# Designing an antibody against a DUF2795 domain-containing protein

Target, a DUF2795 domain-containing protein from Burkholderiaceae: MTASGIPGESIDLQIADVLSEVQFPTNKDALVDAAREAGASNEVLAMLDGMPEQDYIDIESVTRLIGGSFSPGLGI

Starting antibody Fv, numbered sequentially along each chain: VH: QVQLVQSGAEVKKPGASVKVSCKASGYDIEDAIMHWVRQAPGQGLEWMGETIIFFGKETYNEKFKGKATMTRDTSTSTAYMELSSLRSEDTAVYYCTIETVAPAWTTYWGQGTLVTVSS VL: DIVMTQTPLSLSVTPGQPASISCRSSQSLVLSLVPPRLEWYLQKPGQSPKLLIYKVSNRASGVPDRFSGSGSGTGFTLKISRVEAEDVGVYYCFQLTFSPPTFGGGTKLEIK

Predicted starting complex, target first:
Amino acid sequence: MTASGIPGESIDLQIADVLSEVQFPTNKDALVDAAREAGASNEVLAMLDGMPEQDYIDIESVTRLIGGSFSPGLGI
Amino acid sequence: QVQLVQSGAEVKKPGASVKVSCKASGYDIEDAIMHWVRQAPGQGLEWMGETIIFFGKETYNEKFKGKATMTRDTSTSTAYMELSSLRSEDTAVYYCTIETVAPAWTTYWGQGTLVTVSS
Amino acid sequence: DIVMTQTPLSLSVTPGQPASISCRSSQSLVLSLVPPRLEWYLQKPGQSPKLLIYKVSNRASGVPDRFSGSGSGTGFTLKISRVEAEDVGVYYCFQLTFSPPTFGGGTKLEIK
């Protein structure tokens, strides 16, 4: 499910935007704090807060869990 | 060290079902993404689906929807794949593999389970 | 589905010589957000596949530096700077960017 936003914008892009200033590696609490400071929606904050307690070594390790699993094929 | 151990080889008749198990040790399976991959004899690799274990979120290759069912039991660090309505073309080695990101991106693979479907 | 076409289908290499394996995708694997999820695996005879390269060009832990990956868009290459006897097996590229993830058909490497 996409977060709120412009039709067609992926949840991965929304997450990357609110975490753009984050230095990796990091942990969940730091991600939630950074997203809140960047003005993330309550939906995005809840998704981040619901992640497992582990190290996140890059943005892909976050979007792999809570973003789209894979991009749709051609034409989407 | 991370190790995935799969259940033993199976011989089945067409129309039967089989359930392959994959037990992980040396890694907290809840932090992993489990994939299933098959390899028919003398053939290449084919991705069947994945489970984000922490959430129990499954994504299937459309080819295997309705045929494959992936489940997990985190209390025993074991994932399962059940195949129903077996046909001879389902004869293959079935691998479980986990994708991990910390401390670095990598994958670990089970030893494979040969499922033979013959009349 | 994205078709991953590997060339050559097989190659026979004298130890110590370089080898190069190509993988071409039926559509571009570029996304604006992240690098392509393009991986290379080696399946040695009688063994499970083992990850060599992830995200186009990153060597997995424990993989010798004679292995390198490169490419973008639709074209990707695995290079082995000096082939050793232990490198025999079948090499697969694998894309995980688009659903469903798909493997290439494989390239068999043998020692001459």

All structures and binding effects described here are computed, not measured.

1. What happens with histidine in place of heavy-chain Phe54, arginine in place of heavy-chain Lys57 and glycine in place of light-chain Pro101? Phe54 rests on target Pro52, Lys57 grazes target Ser69, and Pro101 makes no lasting contact. The candidate scores below the starting design. Histidine and arginine hydrogen-bond to the backbones of target Gly50 and Leu65, respectively, but the antibody shifts and heavy-chain Trp105 loses its hold on target Asp58, Glu60 and Ser61, which may outweigh the new bonds.

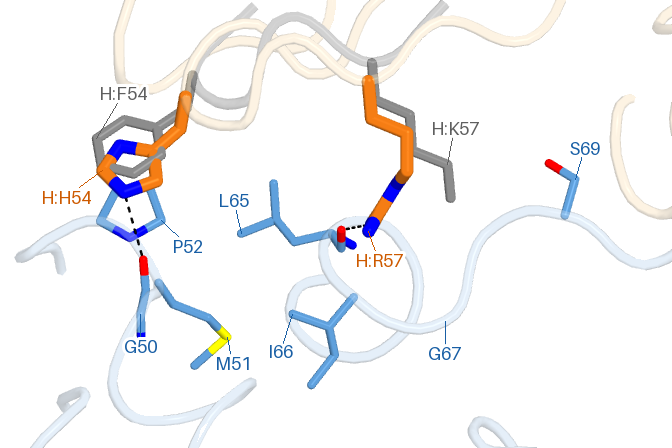
Histidine and arginine at heavy-chain 54 and 57 near target Gly50, Pro52 and Leu65, with old side chains gray, new ones orange and target residues blue. Here and below, any dashes link polar atoms that lie close in one sampled model; the text follows the consensus of the predictions, so the two can differ.

2. What comes of glutamate in place of light-chain Lys55 and leucine in place of light-chain Phe98? Lys55 forms salt bridges with target Asp58 and Glu60, while Phe98 brushes target residues 70–73. The result is a predicted loss. Glutamate pairs with target Arg64 but sits near the like-charged Glu60, and in the shifted complex heavy-chain Glu99 loses its own bridge to Arg64. The charge reversal is the likely cost.

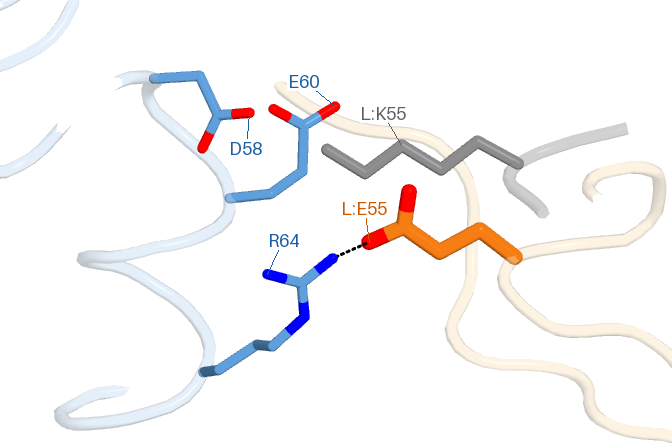
Glutamate in place of light-chain Lys55, with target Asp58, Glu60 and Arg64.

3. How does the light chain fare with valine in place of Leu31, methionine in place of both Leu96 and Thr97, and proline in place of Ser99? Leu31 has no stable contact, and the others skim target Phe70. This candidate is predicted to bind more weakly. Met97 meets target Ser71, and Pro99 meets target Phe70 and Ile76. Packing lost elsewhere, on target Gly50 and Glu60, may offset these additions.

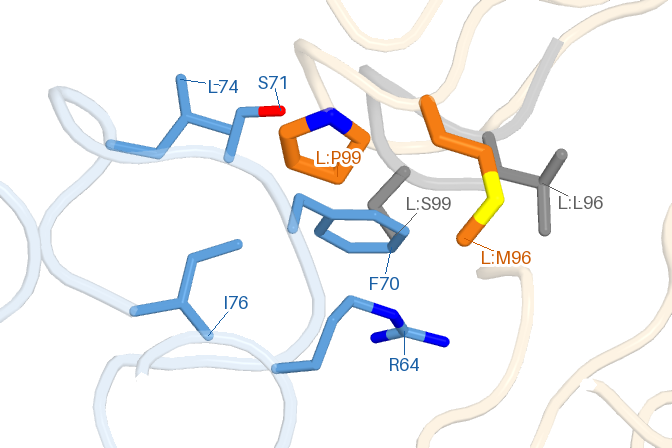
Proline and methionine at light-chain 99 and 96, with target Phe70, Ser71 and Ile76.

4. What about tyrosine in place of heavy-chain Val101 and valine in place of light-chain Leu33? Val101 lies against target Ile57 and Ser61, and Leu33 against target Ala16. A large predicted loss follows. Tyrosine contacts target Ser61 and Arg64, the new valine hardly reaches Ala16, and heavy-chain Trp105 loses its hydrogen bond to target Asp58. One replacement may be too bulky and the other too short.

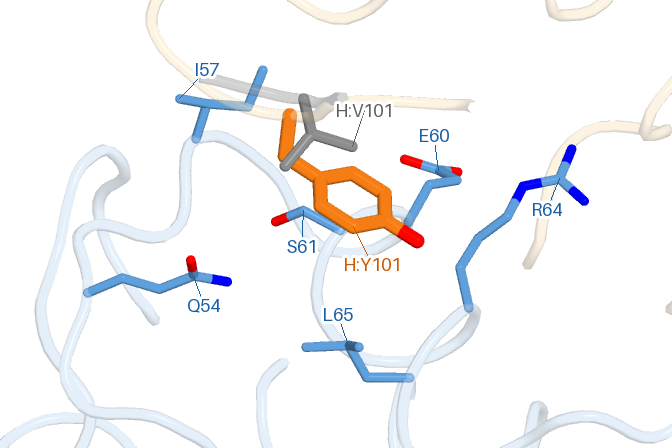
Tyrosine in place of heavy-chain Val101, with target Ile57, Ser61 and Arg64.

5. What is the effect of tyrosine in place of heavy-chain Phe55, valine in place of heavy-chain Glu99 and methionine in place of light-chain Leu96? Phe55 covers target Gly50, Glu99 pairs with target Arg64, and Leu96 grazes target Phe70. The candidate scores far below the starting design. No reliable complex emerges, so the new contacts are unknown, though removing the salt bridge is a plausible cause.

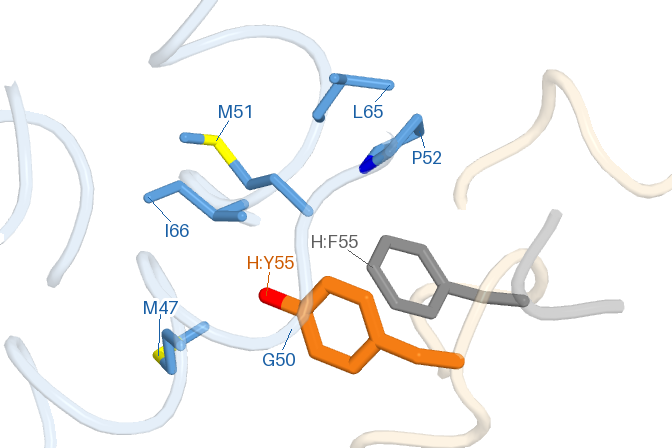
Tyrosine in place of heavy-chain Phe55, with target Gly50, Leu65 and Ile66.

6. What follows from valine in place of heavy-chain Ile33, with glutamate, methionine and tyrosine in place of light-chain Leu33, Arg37 and Thr97? Ile33 sits against target Arg64 and Leu65, and Leu33 against target Ala16; Arg37 and Thr97 brush target Arg64 and Phe70, respectively. Binding is predicted to be much weaker. The antibody cannot be placed with confidence, but the glutamate might be repelled by target Asp12 and Asp17.

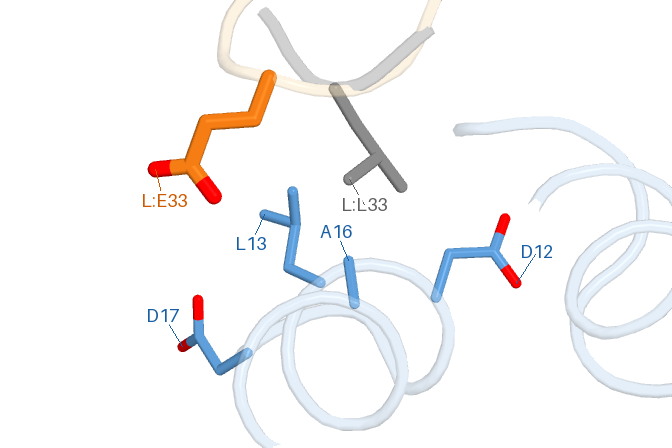
Glutamate in place of light-chain Leu33, with target Asp12, Ala16 and Asp17.

7. How do isoleucine in place of heavy-chain Phe55, tyrosine in place of heavy-chain Trp105 and asparagine in place of light-chain Leu33 perform? Phe55 touches target Gly50 and Leu33 target Ala16, while Trp105 hydrogen-bonds to target Asp58 and lies over target Glu60 and Ser61. The predicted loss is large. Without a dependable structure the cause is uncertain, although polar asparagine may be a poor partner for Ala16.

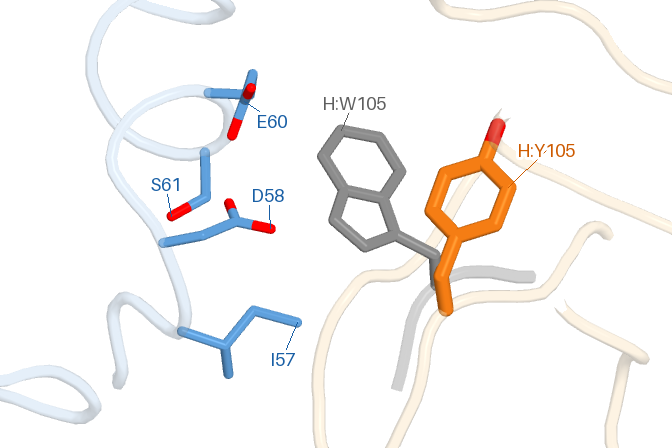
Tyrosine in place of heavy-chain Trp105, overlaid on the earlier design's pose, with target Asp58, Glu60 and Ser61.

8. What do phenylalanine in place of light-chain Leu33 and glutamine in place of light-chain Ser99 do? Leu33 contacts target Ala16, and Ser99 just reaches target Phe70. The pair scores far below the starting design, which is still the best design so far. The modelled complex is too uncertain to show why.

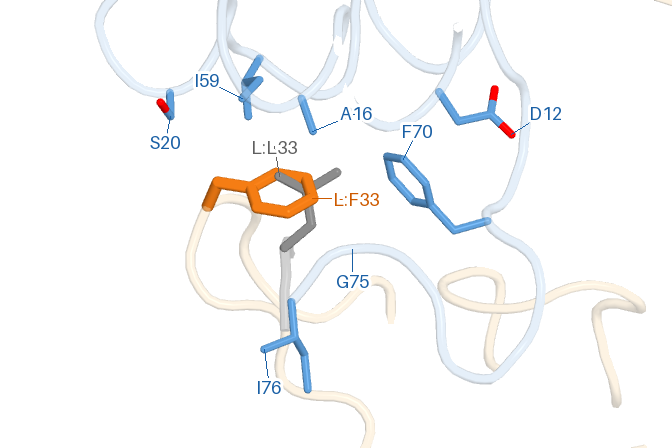
Phenylalanine in place of light-chain Leu33, with target Asp12, Ala16 and Ile59.

9. What happens with leucine in place of heavy-chain Asp31, tyrosine in place of light-chain Leu31 and serine in place of light-chain Thr97? Asp31 rests on target Gln54, light-chain Leu31 has no steady partner, and Thr97 skims target Phe70. This is a predicted gain, and all three substitutions carry forward. The new leucine spans target Pro52 and Gln54, tyrosine lies against target Ser71 and Pro72, and serine forms a backbone-to-backbone hydrogen bond with Ser71. Covering the nonpolar proline rings may more than repay the packing lost on target Ala16 and Glu60.

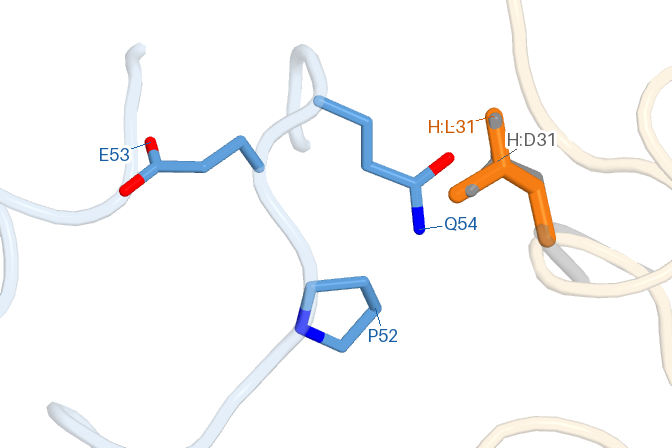
Leucine in place of heavy-chain Asp31, with target Pro52, Glu53 and Gln54.

10. What about phenylalanine in place of heavy-chain Val101, with proline and glutamine in place of light-chain Ser32 and Ser97? Val101 touches target Ser61, Ser32 has no lasting contact, and Ser97 bonds to the backbone of target Ser71. The candidate scores below the best design so far. Phenylalanine spreads across target Ser61, Arg64 and Leu65, proline meets target Leu13, and the backbone bond moves to target Phe70. The antibody shifts, perhaps to accommodate the ring, and loses heavy-chain packing on target Ile57, Ile66 and Phe70.

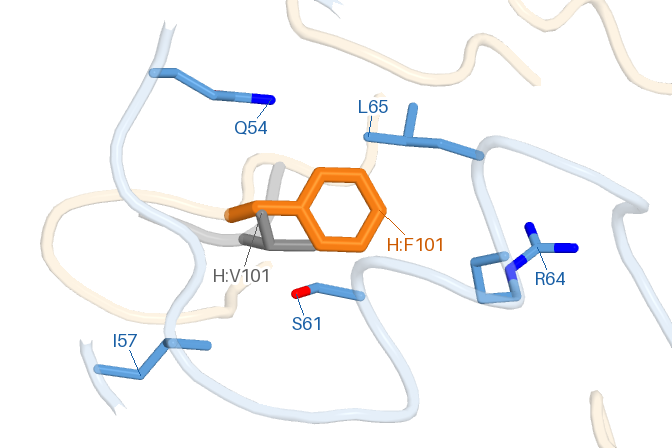
Phenylalanine in place of heavy-chain Val101, with target Ser61, Arg64 and Leu65.

11. How does the light chain respond to proline, leucine, serine and leucine in place of Ser32, Val34, Pro35 and Ser99? Val34 grazes target Ser71, Ser99 rests on target Phe70, and the others lack stable contacts. This candidate is predicted to bind more tightly and becomes the best design so far. Leu34 reaches target Asp12, Ile59 and Glu60, and Ser35 hydrogen-bonds to Glu60 through both backbone and side chain. Pro32 brushes target Leu13, while Leu99 stays on Phe70. The added packing and bonding around Glu60 probably help, though no substitution is tested alone.

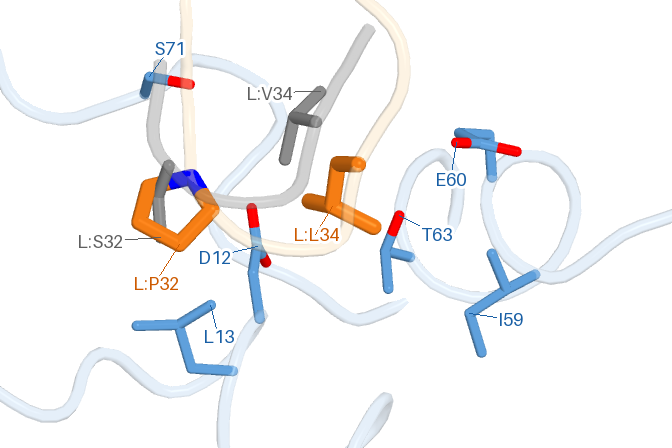
Leucine and proline at light-chain 34 and 32, with target Asp12, Leu13, Ile59 and Glu60.

12. What comes of serine in place of heavy-chain Leu31, with valine and aspartate in place of light-chain Lys55 and Ser97? Leu31 covers target Pro52, Lys55 bridges to target Asp58 and Glu60, and Ser97 bonds to target Ser71. Together the substitutions bring a large predicted loss. Aspartate keeps the backbone bond, but serine and valine scarcely reach the target, so the missing salt bridges and nonpolar packing are the likelier causes.

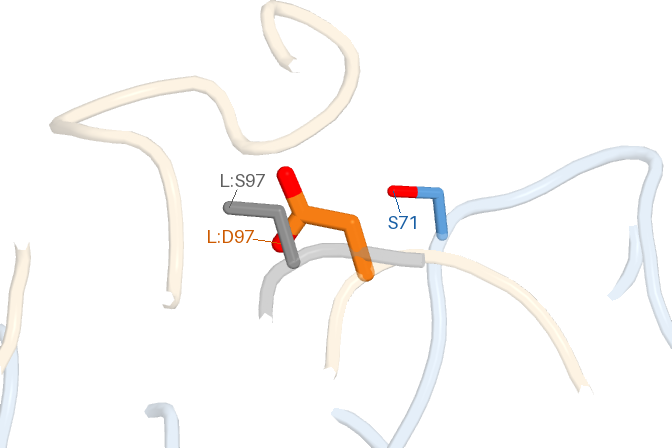
Aspartate in place of light-chain Ser97, with target Ser71.

13. What is the effect of valine in place of light-chain Leu34 and tyrosine in place of light-chain Phe98? Leu34 contacts target Asp12, Ile59 and Glu60, and Phe98 lies along target Ser71, Pro72 and Gly73. The candidate scores about level with the best design so far, and neither substitution is kept. Valine makes only glancing contact, while tyrosine retains Ser71 and Pro72. The contacts do not explain why the thinner packing has so little effect.

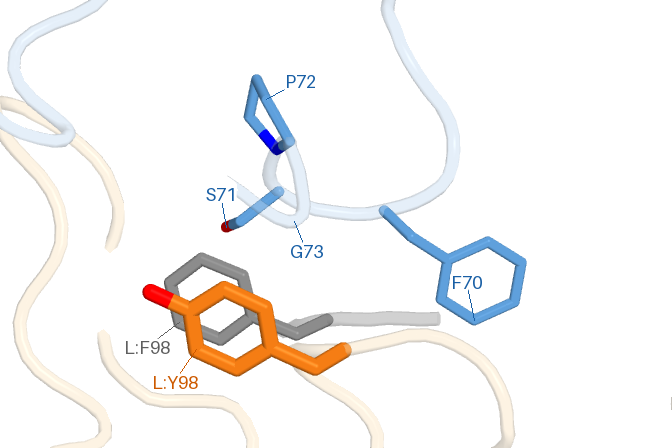
Tyrosine in place of light-chain Phe98, with target Ser71, Pro72 and Gly73.

14. How do tyrosine in place of heavy-chain Trp105 and leucine in place of light-chain Arg37 fare? Trp105 covers target Ile57, Asp58, Glu60 and Ser61 and hydrogen-bonds to Asp58; Arg37 sits close to target Arg64. The pair scores above the best design so far and is kept. Tyrosine only grazes Ile57, whereas leucine nestles against Glu60 and Arg64. Trading repulsion between two arginines for packing plausibly explains the predicted gain, although the two substitutions cannot be judged separately.

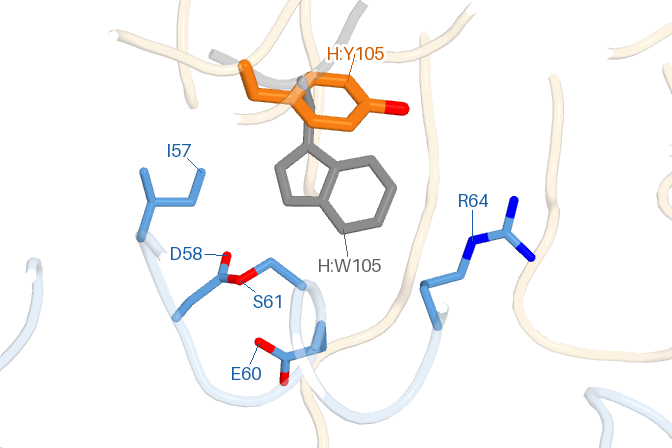
Tyrosine in place of heavy-chain Trp105, with target Ile57, Asp58 and Glu60.

15. What follows from isoleucine, glutamate and leucine in place of heavy-chain Leu31, Ala102 and Tyr105, plus isoleucine in place of light-chain Leu33? Leu31 contacts target Pro52 and Gln54, and Leu33 target Ala16 and Asp17. Ala102 brushes target Gln54 and Asp55, and Tyr105 target Ile57. The candidate is predicted to bind more weakly. Leu105 settles against Ile57 and light-chain Ile33 keeps the same partners, but Ile31 loses Gln54 and Glu102 presses against Asp55. Repulsion between those acids may be responsible.

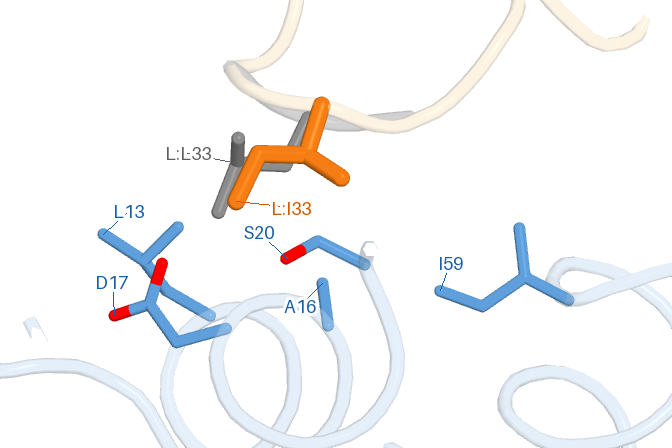
Isoleucine in place of light-chain Leu33, with target Ala16 and Asp17.

16. What happens with glutamine in place of heavy-chain Ile33, and methionine and valine in place of light-chain Tyr31 and Leu96? Ile33 rests on target Arg64 and Leu65. Tyr31 hydrogen-bonds to target Ser10 and touches target Leu13 and Gly75, while Leu96 skims target Arg64 and Phe70. The outcome is a predicted loss. In a shifted complex, glutamine keeps only Leu65, methionine turns to Phe70, and valine meets Arg64. Losing the tyrosine's contacts and the hydrogen bond from heavy-chain His35 to Arg64 probably contributes.

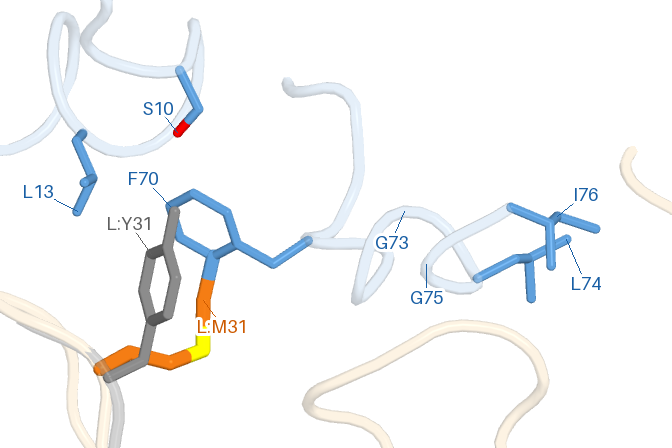
Methionine in place of light-chain Tyr31, with target Ser10, Leu13, Phe70 and Gly75.

The best design overall is candidate 14, which includes the substitutions of candidates 9 and 11 and is predicted to bind far more tightly than the starting design: VH: QVQLVQSGAEVKKPGASVKVSCKASGYDIELAIMHWVRQAPGQGLEWMGETIIFFGKETYNEKFKGKATMTRDTSTSTAYMELSSLRSEDTAVYYCTIETVAPAYTTYWGQGTLVTVSS VL: DIVMTQTPLSLSVTPGQPASISCRSSQSLVYPLLSPLLEWYLQKPGQSPKLLIYKVSNRASGVPDRFSGSGSGTGFTLKISRVEAEDVGVYYCFQLSFLPPTFGGGTKLEIK

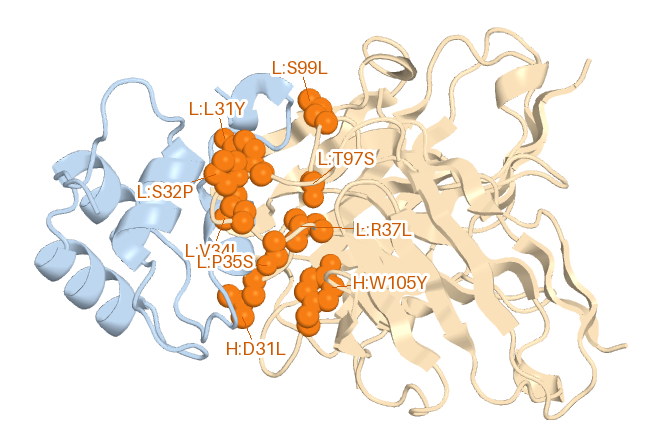
The final complex, with the target pale blue, the antibody pale orange and side chains that differ from the start as orange spheres.

The predictions favor a binder that complements the charges from target Asp58 to Arg64. Arg64 takes salt bridges from heavy-chain Glu50 and Glu99 and a hydrogen bond from heavy-chain His35, with nonpolar heavy-chain Ile33 and light-chain Leu37 alongside. Target Asp58 and Glu60 pair with light-chain Lys55, and Glu60 also accepts hydrogen bonds from light-chain Ser35.

Around this center, the favored side chains are mostly nonpolar or aromatic. Heavy-chain Leu31 and Phe54 cover target Pro52, while heavy-chain Trp47 and light-chain Leu99 and Pro101 surround target Phe70. Light-chain Tyr31 offers a hydroxyl to target Ser10 and a ring to target Leu13, and light-chain Leu33 covers target Ala16.

Because substitutions come in groups, the cautions are inferences. The predictions argue against removing the charges of heavy-chain Glu99 or light-chain Lys55, placing like charges beside target Asp55, Glu60 or Arg64, putting an aromatic ring at heavy-chain 101, and replacing light-chain Leu33.